The target is a GFA family protein from Acuticoccus, or possibly one domain of it. Its binding site is a stretch of strands and loops in which aromatic and aliphatic side chains lie among charged ones. The binder is a nanobody of 114 residues, and both chains are numbered sequentially, without an antibody numbering scheme. Every structure and outcome described here is computed, and none has been measured.

Target sequence: MKSLTGECPCGSLSFGASGPAVWTVFCHCTECRDWSGSPLSLWVGFPSESVVFGGWILWRPGKSIDVMRGFCGKCGAAVIYRDRSMLQEETYVNGLLVHEPDRVKPAGHAFWRERISYIACSDDLPRWEGYSRARRLRLVES

Starting nanobody: QVQLVESGGGLVQVGGSLRLSCVVSGSDFSYDLVGWYRQAPGKRREMVADIDHDGIARYAGSVKGRFTISRDNAKKTSYLQMNNVKPEDTGVYYCRLDGNRIYWGQGTQVTVSS

The predicted pose of the binder on its target:
Amino acid sequence: MKSLTGECPCGSLSFGASGPAVWTVFCHCTECRDWSGSPLSLWVGFPSESVVFGGWILWRPGKSIDVMRGFCGKCGAAVIYRDRSMLQEETYVNGLLVHEPDRVKPAGHAFWRERISYIACSDDLPRWEGYSRARRLRLVES
Amino acid sequence: QVQLVESGGGLVQVGGSLRLSCVVSGSDFSYDLVGWYRQAPGKRREMVADIDHDGIARYAGSVKGRFTISRDNAKKTSYLQMNNVKPEDTGVYYCRLDGNRIYWGQGTQVTVSS
């Protein structure tokens, strides 16, 4: 069984996931940028029951009723994105907070059209119009 | 050990009211997201309402204006006030707590009769 662990910068909020990630993605959407203060986010997704957290989580509702966002209650780091829109509920962790984050392998770029235009991404990964909400992503020609 | 115990379910006539309670033990509760879900026979469990630590509530469209979720952090309790109930509100109502893990209660049956 493949496991993944990580923690917020202060160490108070930790996470562990069992089994393989269902999806790993760069997200360029406006909501992720607003809540993180970053031009994009890296999310590593799992079935929600496969992820266990230690410490204090400050939960905030997303704009969609299906979305919840989790932050470290002590340091404020953006750690968790939970999506209830899928047949199986998914919980994403911030891929940059995973121990050994270079081993995370993104599958592509979600919400590409919402990207900050002066941030260049030179990889050859797929660029999509959306991501997990409909399961059927449309490619955006780069 | 976190436990969630729902109560207040039962038989109610169309247009009537019920109040469900969910008492939480083994958790601080005050910072957790608490919600109510329901499952009718042969259907998927669906979200009904949730409420964050600041008291900001969200509702499924099918219950908005008829149901009210609340929380009492001192009693570690969430309430779901169900007004003007309809036959489609029939189902098992579950309390859910989003803390360090997702916790579910055992459920309480609500049956709306005409």

All three of the nanobody's complementarity-determining regions (CDRs) meet the target in the starting model, as does part of its framework. Each mutant is built on and compared with the template, the best design up to that point.

The first mutant changes aspartate 50 to glutamate and aspartate 54 to tyrosine in CDR2, and arginine 96 to lysine in CDR3. It is predicted to bind far more weakly. In the template these residues form salt bridges with the target's Arg84, Arg60 and Glu89, respectively, whereas the mutant cannot be placed reliably on the target. Tyrosine removes a charge and the other substitutions alter the reach of one, so any of the three could be responsible.

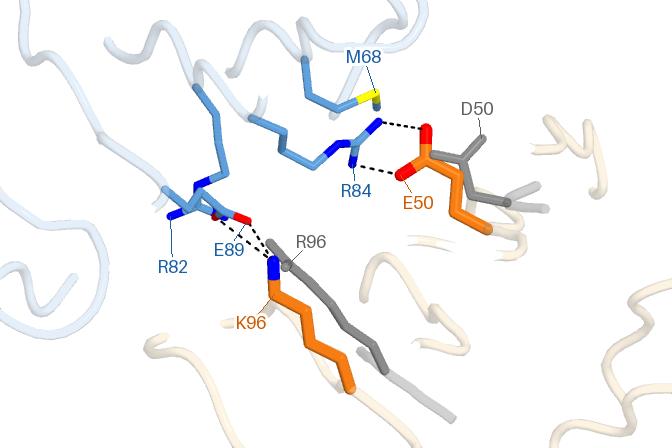
Arginine 96 to lysine and aspartate 50 to glutamate near the target's Arg82, Arg84 and Glu89, with old side chains gray, new ones orange and target residues blue. Dashes in these pictures mark polar contacts in a single prediction; the text follows the consensus of the predictions, so the two can differ.

Changing tyrosine 31 to serine in CDR1 leaves predicted binding about the same, and the template stays. The tyrosine rests against the target's Trp56, while serine only grazes Trp56, Ile57 and Trp59. The binder's framework Arg44 gains a hydrogen bond to the backbone of target Met86. The aromatic ring at position 31 appears dispensable.

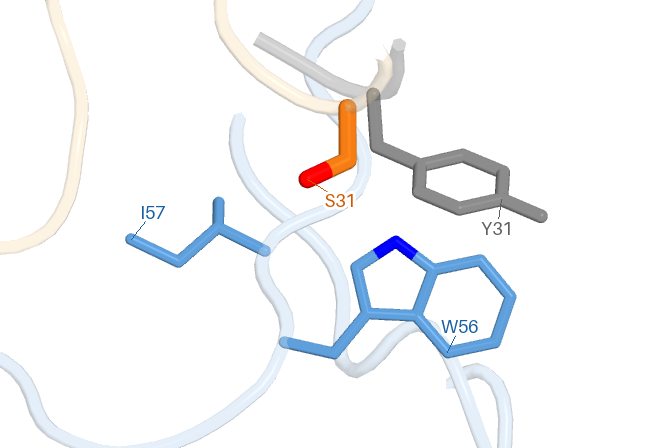
Tyrosine 31 to serine beside the target's Trp56 and Ile57.

A mutant combining arginine 58 to isoleucine in CDR2 with aspartate 98 to tryptophan and arginine 101 to tyrosine in CDR3 is far inferior by the score. No dependable binding mode remains. In the template, Arg58 lies against the target's Pro61 and Ile65 and hydrogen-bonds to the backbone of Ser64, Ile65 and Val67, which an isoleucine side chain cannot do. The binder's Asp98 pairs with target Arg82 and contacts Trp59 and Met68, and its Arg101 touches target Val52. Losing the polar links is a plausible cause, though the effects cannot be separated.

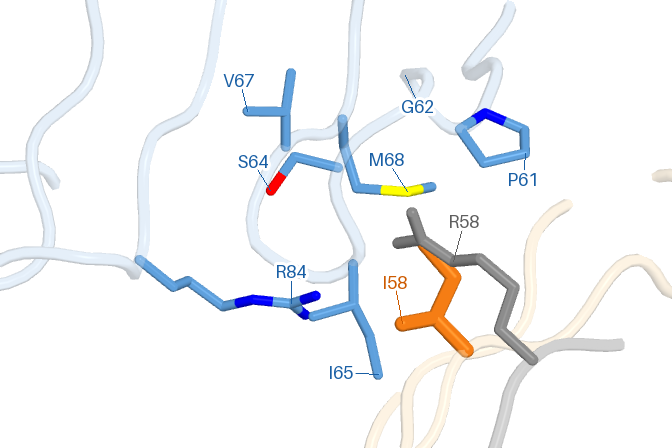
Arginine 58 to isoleucine with the target's Pro61, Ser64, Ile65 and Val67.

With leucine 33 to phenylalanine in CDR1, tyrosine 59 to phenylalanine in CDR2 and asparagine 100 to aspartate in CDR3, the nanobody is predicted to bind more tightly. All three substitutions enter the template. Phe33 keeps leucine's contacts with the target's Trp59 and Met68 and also reaches Pro61. Binder residue 59 still only brushes target Ile65, and residue 100 keeps its backbone hydrogen bond to target Phe53. The wider nonpolar contact may help, but it is not tested alone.

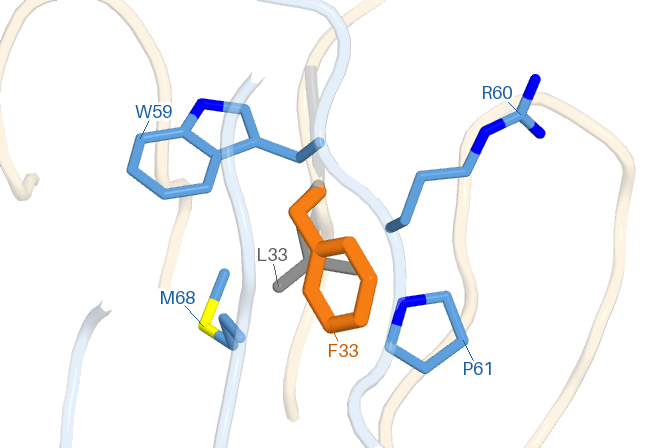
Leucine 33 to phenylalanine near the target's Trp59, Pro61 and Met68.

Substituting arginine 101 to phenylalanine gives a mutant that is inferior by the score, and it is set aside. The ring packs against the target's Val52, which the arginine hardly touches in this template. The contacts do not explain the decline, but they show that added hydrophobic contact need not improve a design.

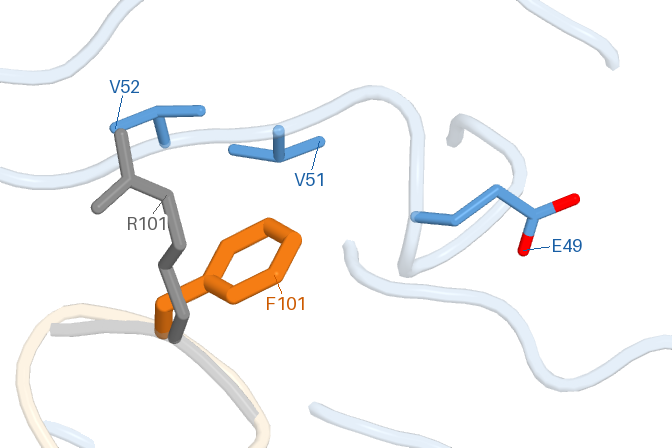
Arginine 101 to phenylalanine beside the target's Glu49, Val51 and Val52.

The neighboring substitution, isoleucine 102 to asparagine in CDR3, is predicted to weaken binding greatly. Isoleucine lies against the target's Arg82, and with asparagine the complex has no reliable arrangement. An arginine offers a hydrocarbon stem as well as a charge, and a nonpolar neighbor probably suits it here. Isoleucine may also support the binder's own loop.

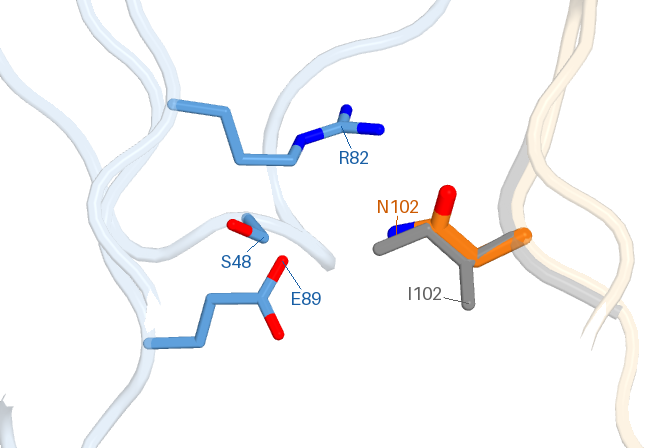
Isoleucine 102 to asparagine, overlaid on the template's pose, near the target's Ser48, Arg82 and Glu89.

Phenylalanine 33 to aspartate, aspartate 50 to proline and arginine 101 to lysine together give far weaker predicted binding. The mutant finds no convincing position on the target. It puts a charge where a ring met the target's Trp59, Pro61 and Met68, and removes the acid that paired with Arg84, while proline may also distort the binder's backbone. These seem likelier causes than the mild exchange at position 101, which scarcely contacts target Val52.

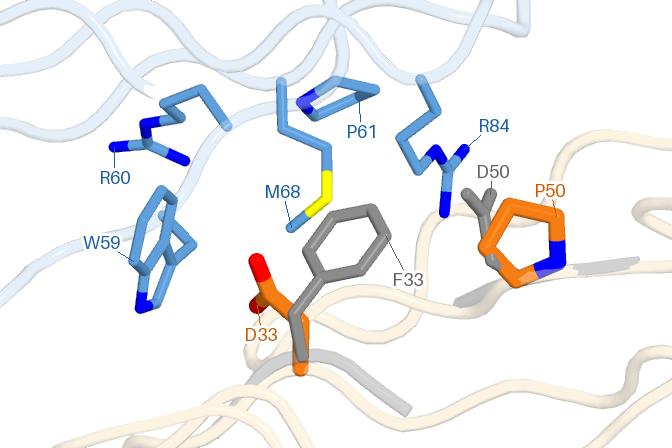
Phenylalanine 33 to aspartate and aspartate 50 to proline, overlaid on the template's pose, with the target's Trp59, Pro61, Met68 and Arg84.

The pair phenylalanine 33 to serine and arginine 96 to lysine is far inferior by the score. Again the binding mode is uncertain. Serine is too small and polar to cover the target's Trp59, Pro61 and Met68 as the ring does. Lysine keeps the positive charge but may not reproduce arginine's salt bridge to target Glu89, close to the like charges of Arg82 and Arg84.

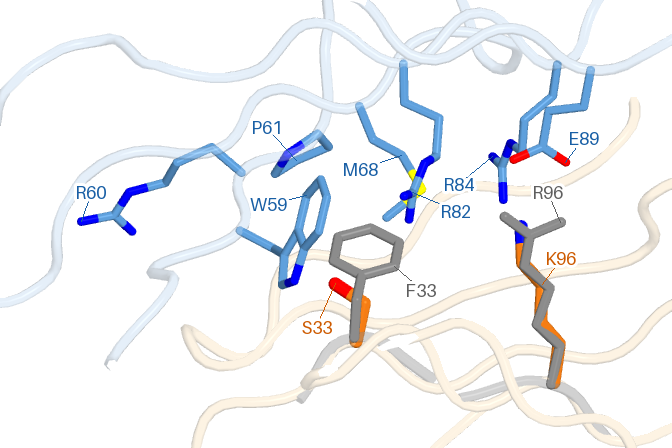
Phenylalanine 33 to serine and arginine 96 to lysine, overlaid on the template's pose, with the target's Trp59, Met68, Arg82 and Glu89.

The single substitution aspartate 100 to valine is predicted to bind more tightly and is carried into the template. Aspartate makes a backbone hydrogen bond with the target's Phe53, whereas valine packs against that residue without the bond. An uncharged side chain probably suits this aromatic neighbor better than a carboxylate does.

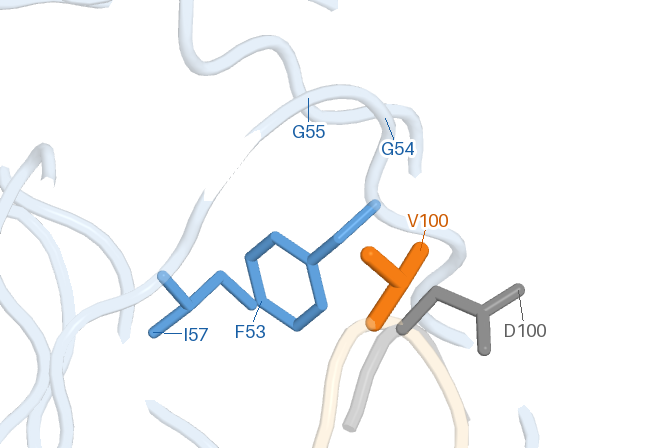
Aspartate 100 to valine beside the target's Phe53, Gly54, Gly55 and Ile57.

When phenylalanine 33 to valine accompanies phenylalanine 59 to tryptophan and isoleucine 102 to glutamine, predicted binding is much weaker. The mutant yields no trustworthy complex. Valine offers less surface to the target's Trp59, Pro61 and Met68, and tryptophan adds bulk where the binder only skimmed target Ile65. Glutamine places an amide where isoleucine met target Arg82, echoing the asparagine mutant, so it may be enough to explain the loss.

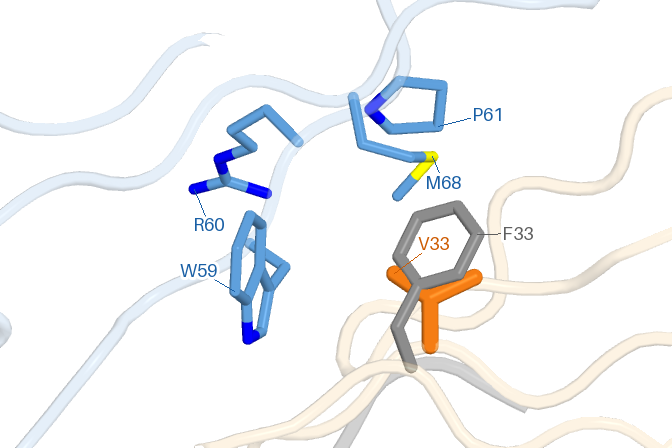
Phenylalanine 33 to valine near the target's Trp59, Pro61 and Met68.

A mutant carrying tyrosine 31 to arginine and, in CDR2, aspartate 52 to phenylalanine is superior by the score and becomes the template. Arg31 rests on the target's Trp56 as tyrosine did. Where Asp52 met only target Pro61, Phe52 spreads across Trp59, Arg60, Pro61 and Met68. Elsewhere, the binder's Val100 regains the backbone bond to Phe53 and its Arg101 settles against Val52, while its Phe33 leaves Pro61 and its Gly99 loses a backbone bond to Trp59. The new ring is the likelier source of the gain, although neither substitution is isolated.

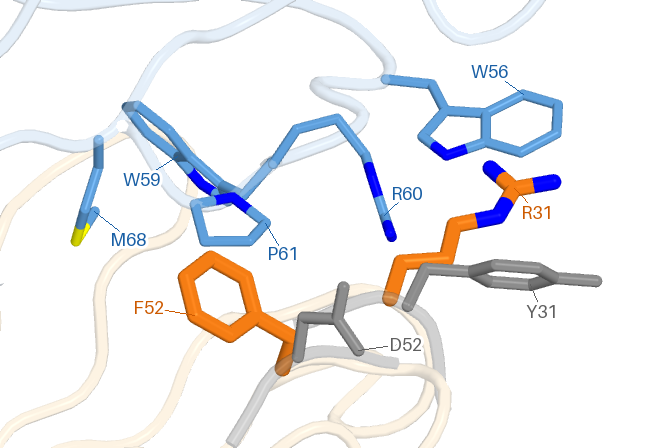
Aspartate 52 to phenylalanine and tyrosine 31 to arginine with the target's Trp56, Trp59, Arg60, Pro61 and Met68.

Arginine 58 to glutamate with aspartate 98 to tyrosine is predicted to bind far more weakly. No well-defined complex emerges. Glutamate might seem a better neighbor for the target's Arg84, but it cannot donate arginine's hydrogen bonds to the target backbone, and tyrosine forfeits the salt bridge to Arg82. Both positions changed in an earlier mutant too, so their separate importance remains unknown.

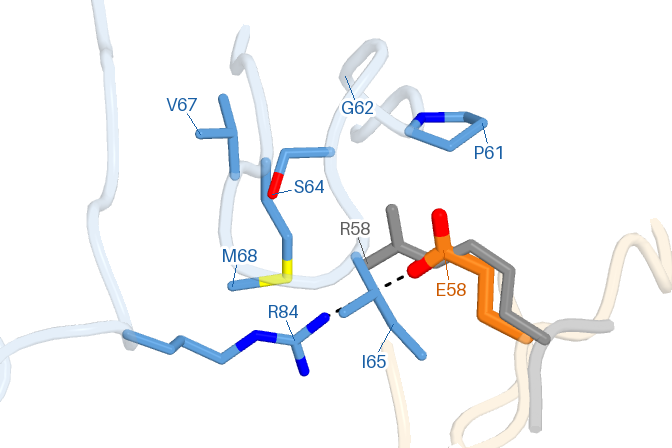
Arginine 58 to glutamate with the target's Ser64, Ile65, Val67 and Arg84.

Changing phenylalanine 52 to methionine and, in CDR3, glycine 99 to tyrosine is inferior by the score, so the template stands. Methionine keeps the target's Arg60 and Pro61 but loses Trp59 and Met68. Tyrosine, like glycine, only grazes target Ile57, and the binder's Phe33 picks up a contact with Arg84. The result is consistent with a preference for a broad ring at position 52, though the tyrosine may contribute.

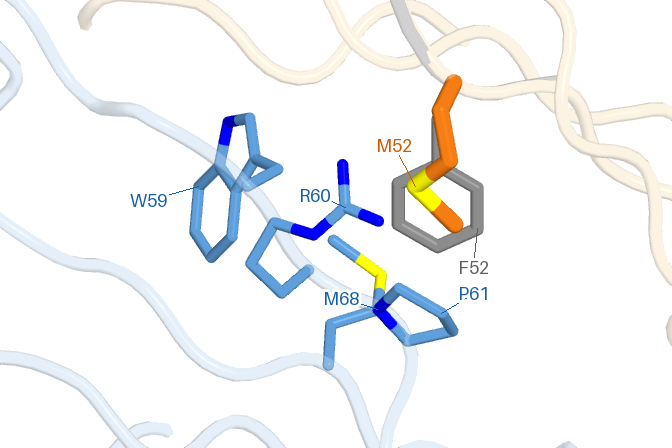
Phenylalanine 52 to methionine near the target's Trp59, Arg60, Pro61 and Met68.

Tighter binding is predicted for phenylalanine 33 to leucine, glycine 99 to alanine and valine 100 to asparagine, which together form the new template. Two of these restore starting residues. Leu33 retains the target's Trp59 and Met68, Ala99 lightly touches Ile57 and Trp59, and Asn100 keeps the backbone bond to Phe53 without valine's packing. The binder's Tyr37 gains packing on target Arg84, and its Phe52 loses Met68. These shifts do not clearly explain the gain, although alanine may stiffen the loop.

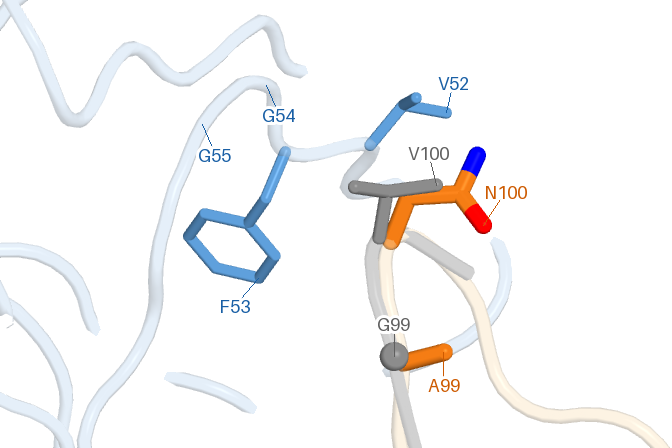
Valine 100 to asparagine and glycine 99 to alanine near the target's Val52, Phe53, Gly54 and Gly55.

Leucine 33 to isoleucine with asparagine 100 to isoleucine is about level by the score and is not adopted. Ile33 meets the same target residues, Trp59 and Met68. Ile100 adds packing on target Phe53 to the backbone bond, and the binder's Phe52 recovers Met68. The extra contacts bring no evident benefit.

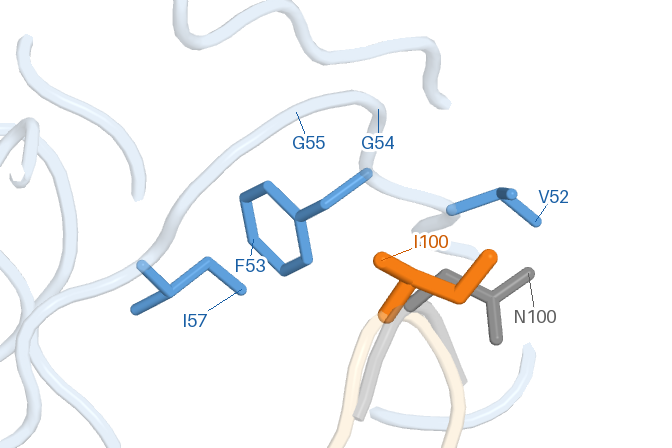
Asparagine 100 to isoleucine beside the target's Val52, Phe53 and Ile57.

Combining aspartate 32 to asparagine in CDR1, leucine 33 to phenylalanine and arginine 96 to alanine is far inferior by the score. Residue 32 loses its slight touch on the target's Trp59, Phe33 keeps Trp59 and Met68, and the binder's Arg58 gains a hydrogen bond to the backbone of Gly62. Ala96 makes no lasting contact. Since earlier templates accommodate Phe33, the lost salt bridge to target Glu89 is the leading suspect.

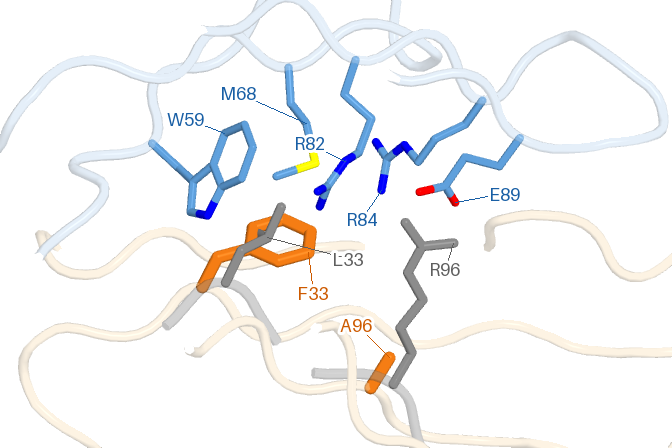
Leucine 33 to phenylalanine and arginine 96 to alanine with the target's Trp59, Met68, Arg82 and Glu89.

The best design overall is the standing template, which has a confidently modelled interface and is predicted to bind far more tightly than the start. Its net substitutions are tyrosine 31 to arginine, aspartate 52 to phenylalanine, tyrosine 59 to phenylalanine and glycine 99 to alanine.

Final nanobody: QVQLVESGGGLVQVGGSLRLSCVVSGSDFSRDLVGWYRQAPGKRREMVADIFHDGIARFAGSVKGRFTISRDNAKKTSYLQMNNVKPEDTGVYYCRLDANRIYWGQGTQVTVSS

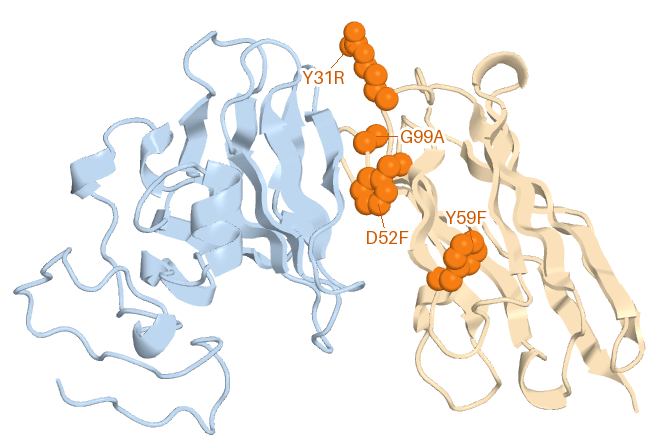
The whole final complex, with the target pale blue, the binder pale orange and side chains that differ from the start as orange spheres.

For this target, the predictions favor nonpolar cover over Trp59, Pro61 and Met68, supplied by phenylalanine at binder position 52 and leucine, isoleucine or phenylalanine at 33. They favor keeping the binder's Asp50, Asp54 and Asp98 opposite target Arg84, Arg60 and Arg82, its Arg96 opposite Glu89, and its Arg58 along the backbone of Ser64, Ile65 and Val67. That evidence comes from combined substitutions, whereas the preference for Ile102 against target Arg82 is seen directly. Binder positions 31 and 100 are more permissive, with an uncharged residue apparently preferred at 100. The changes to avoid are disruption of the charged pairs, small or polar residues at 33, an amide at 102 and phenylalanine at 101.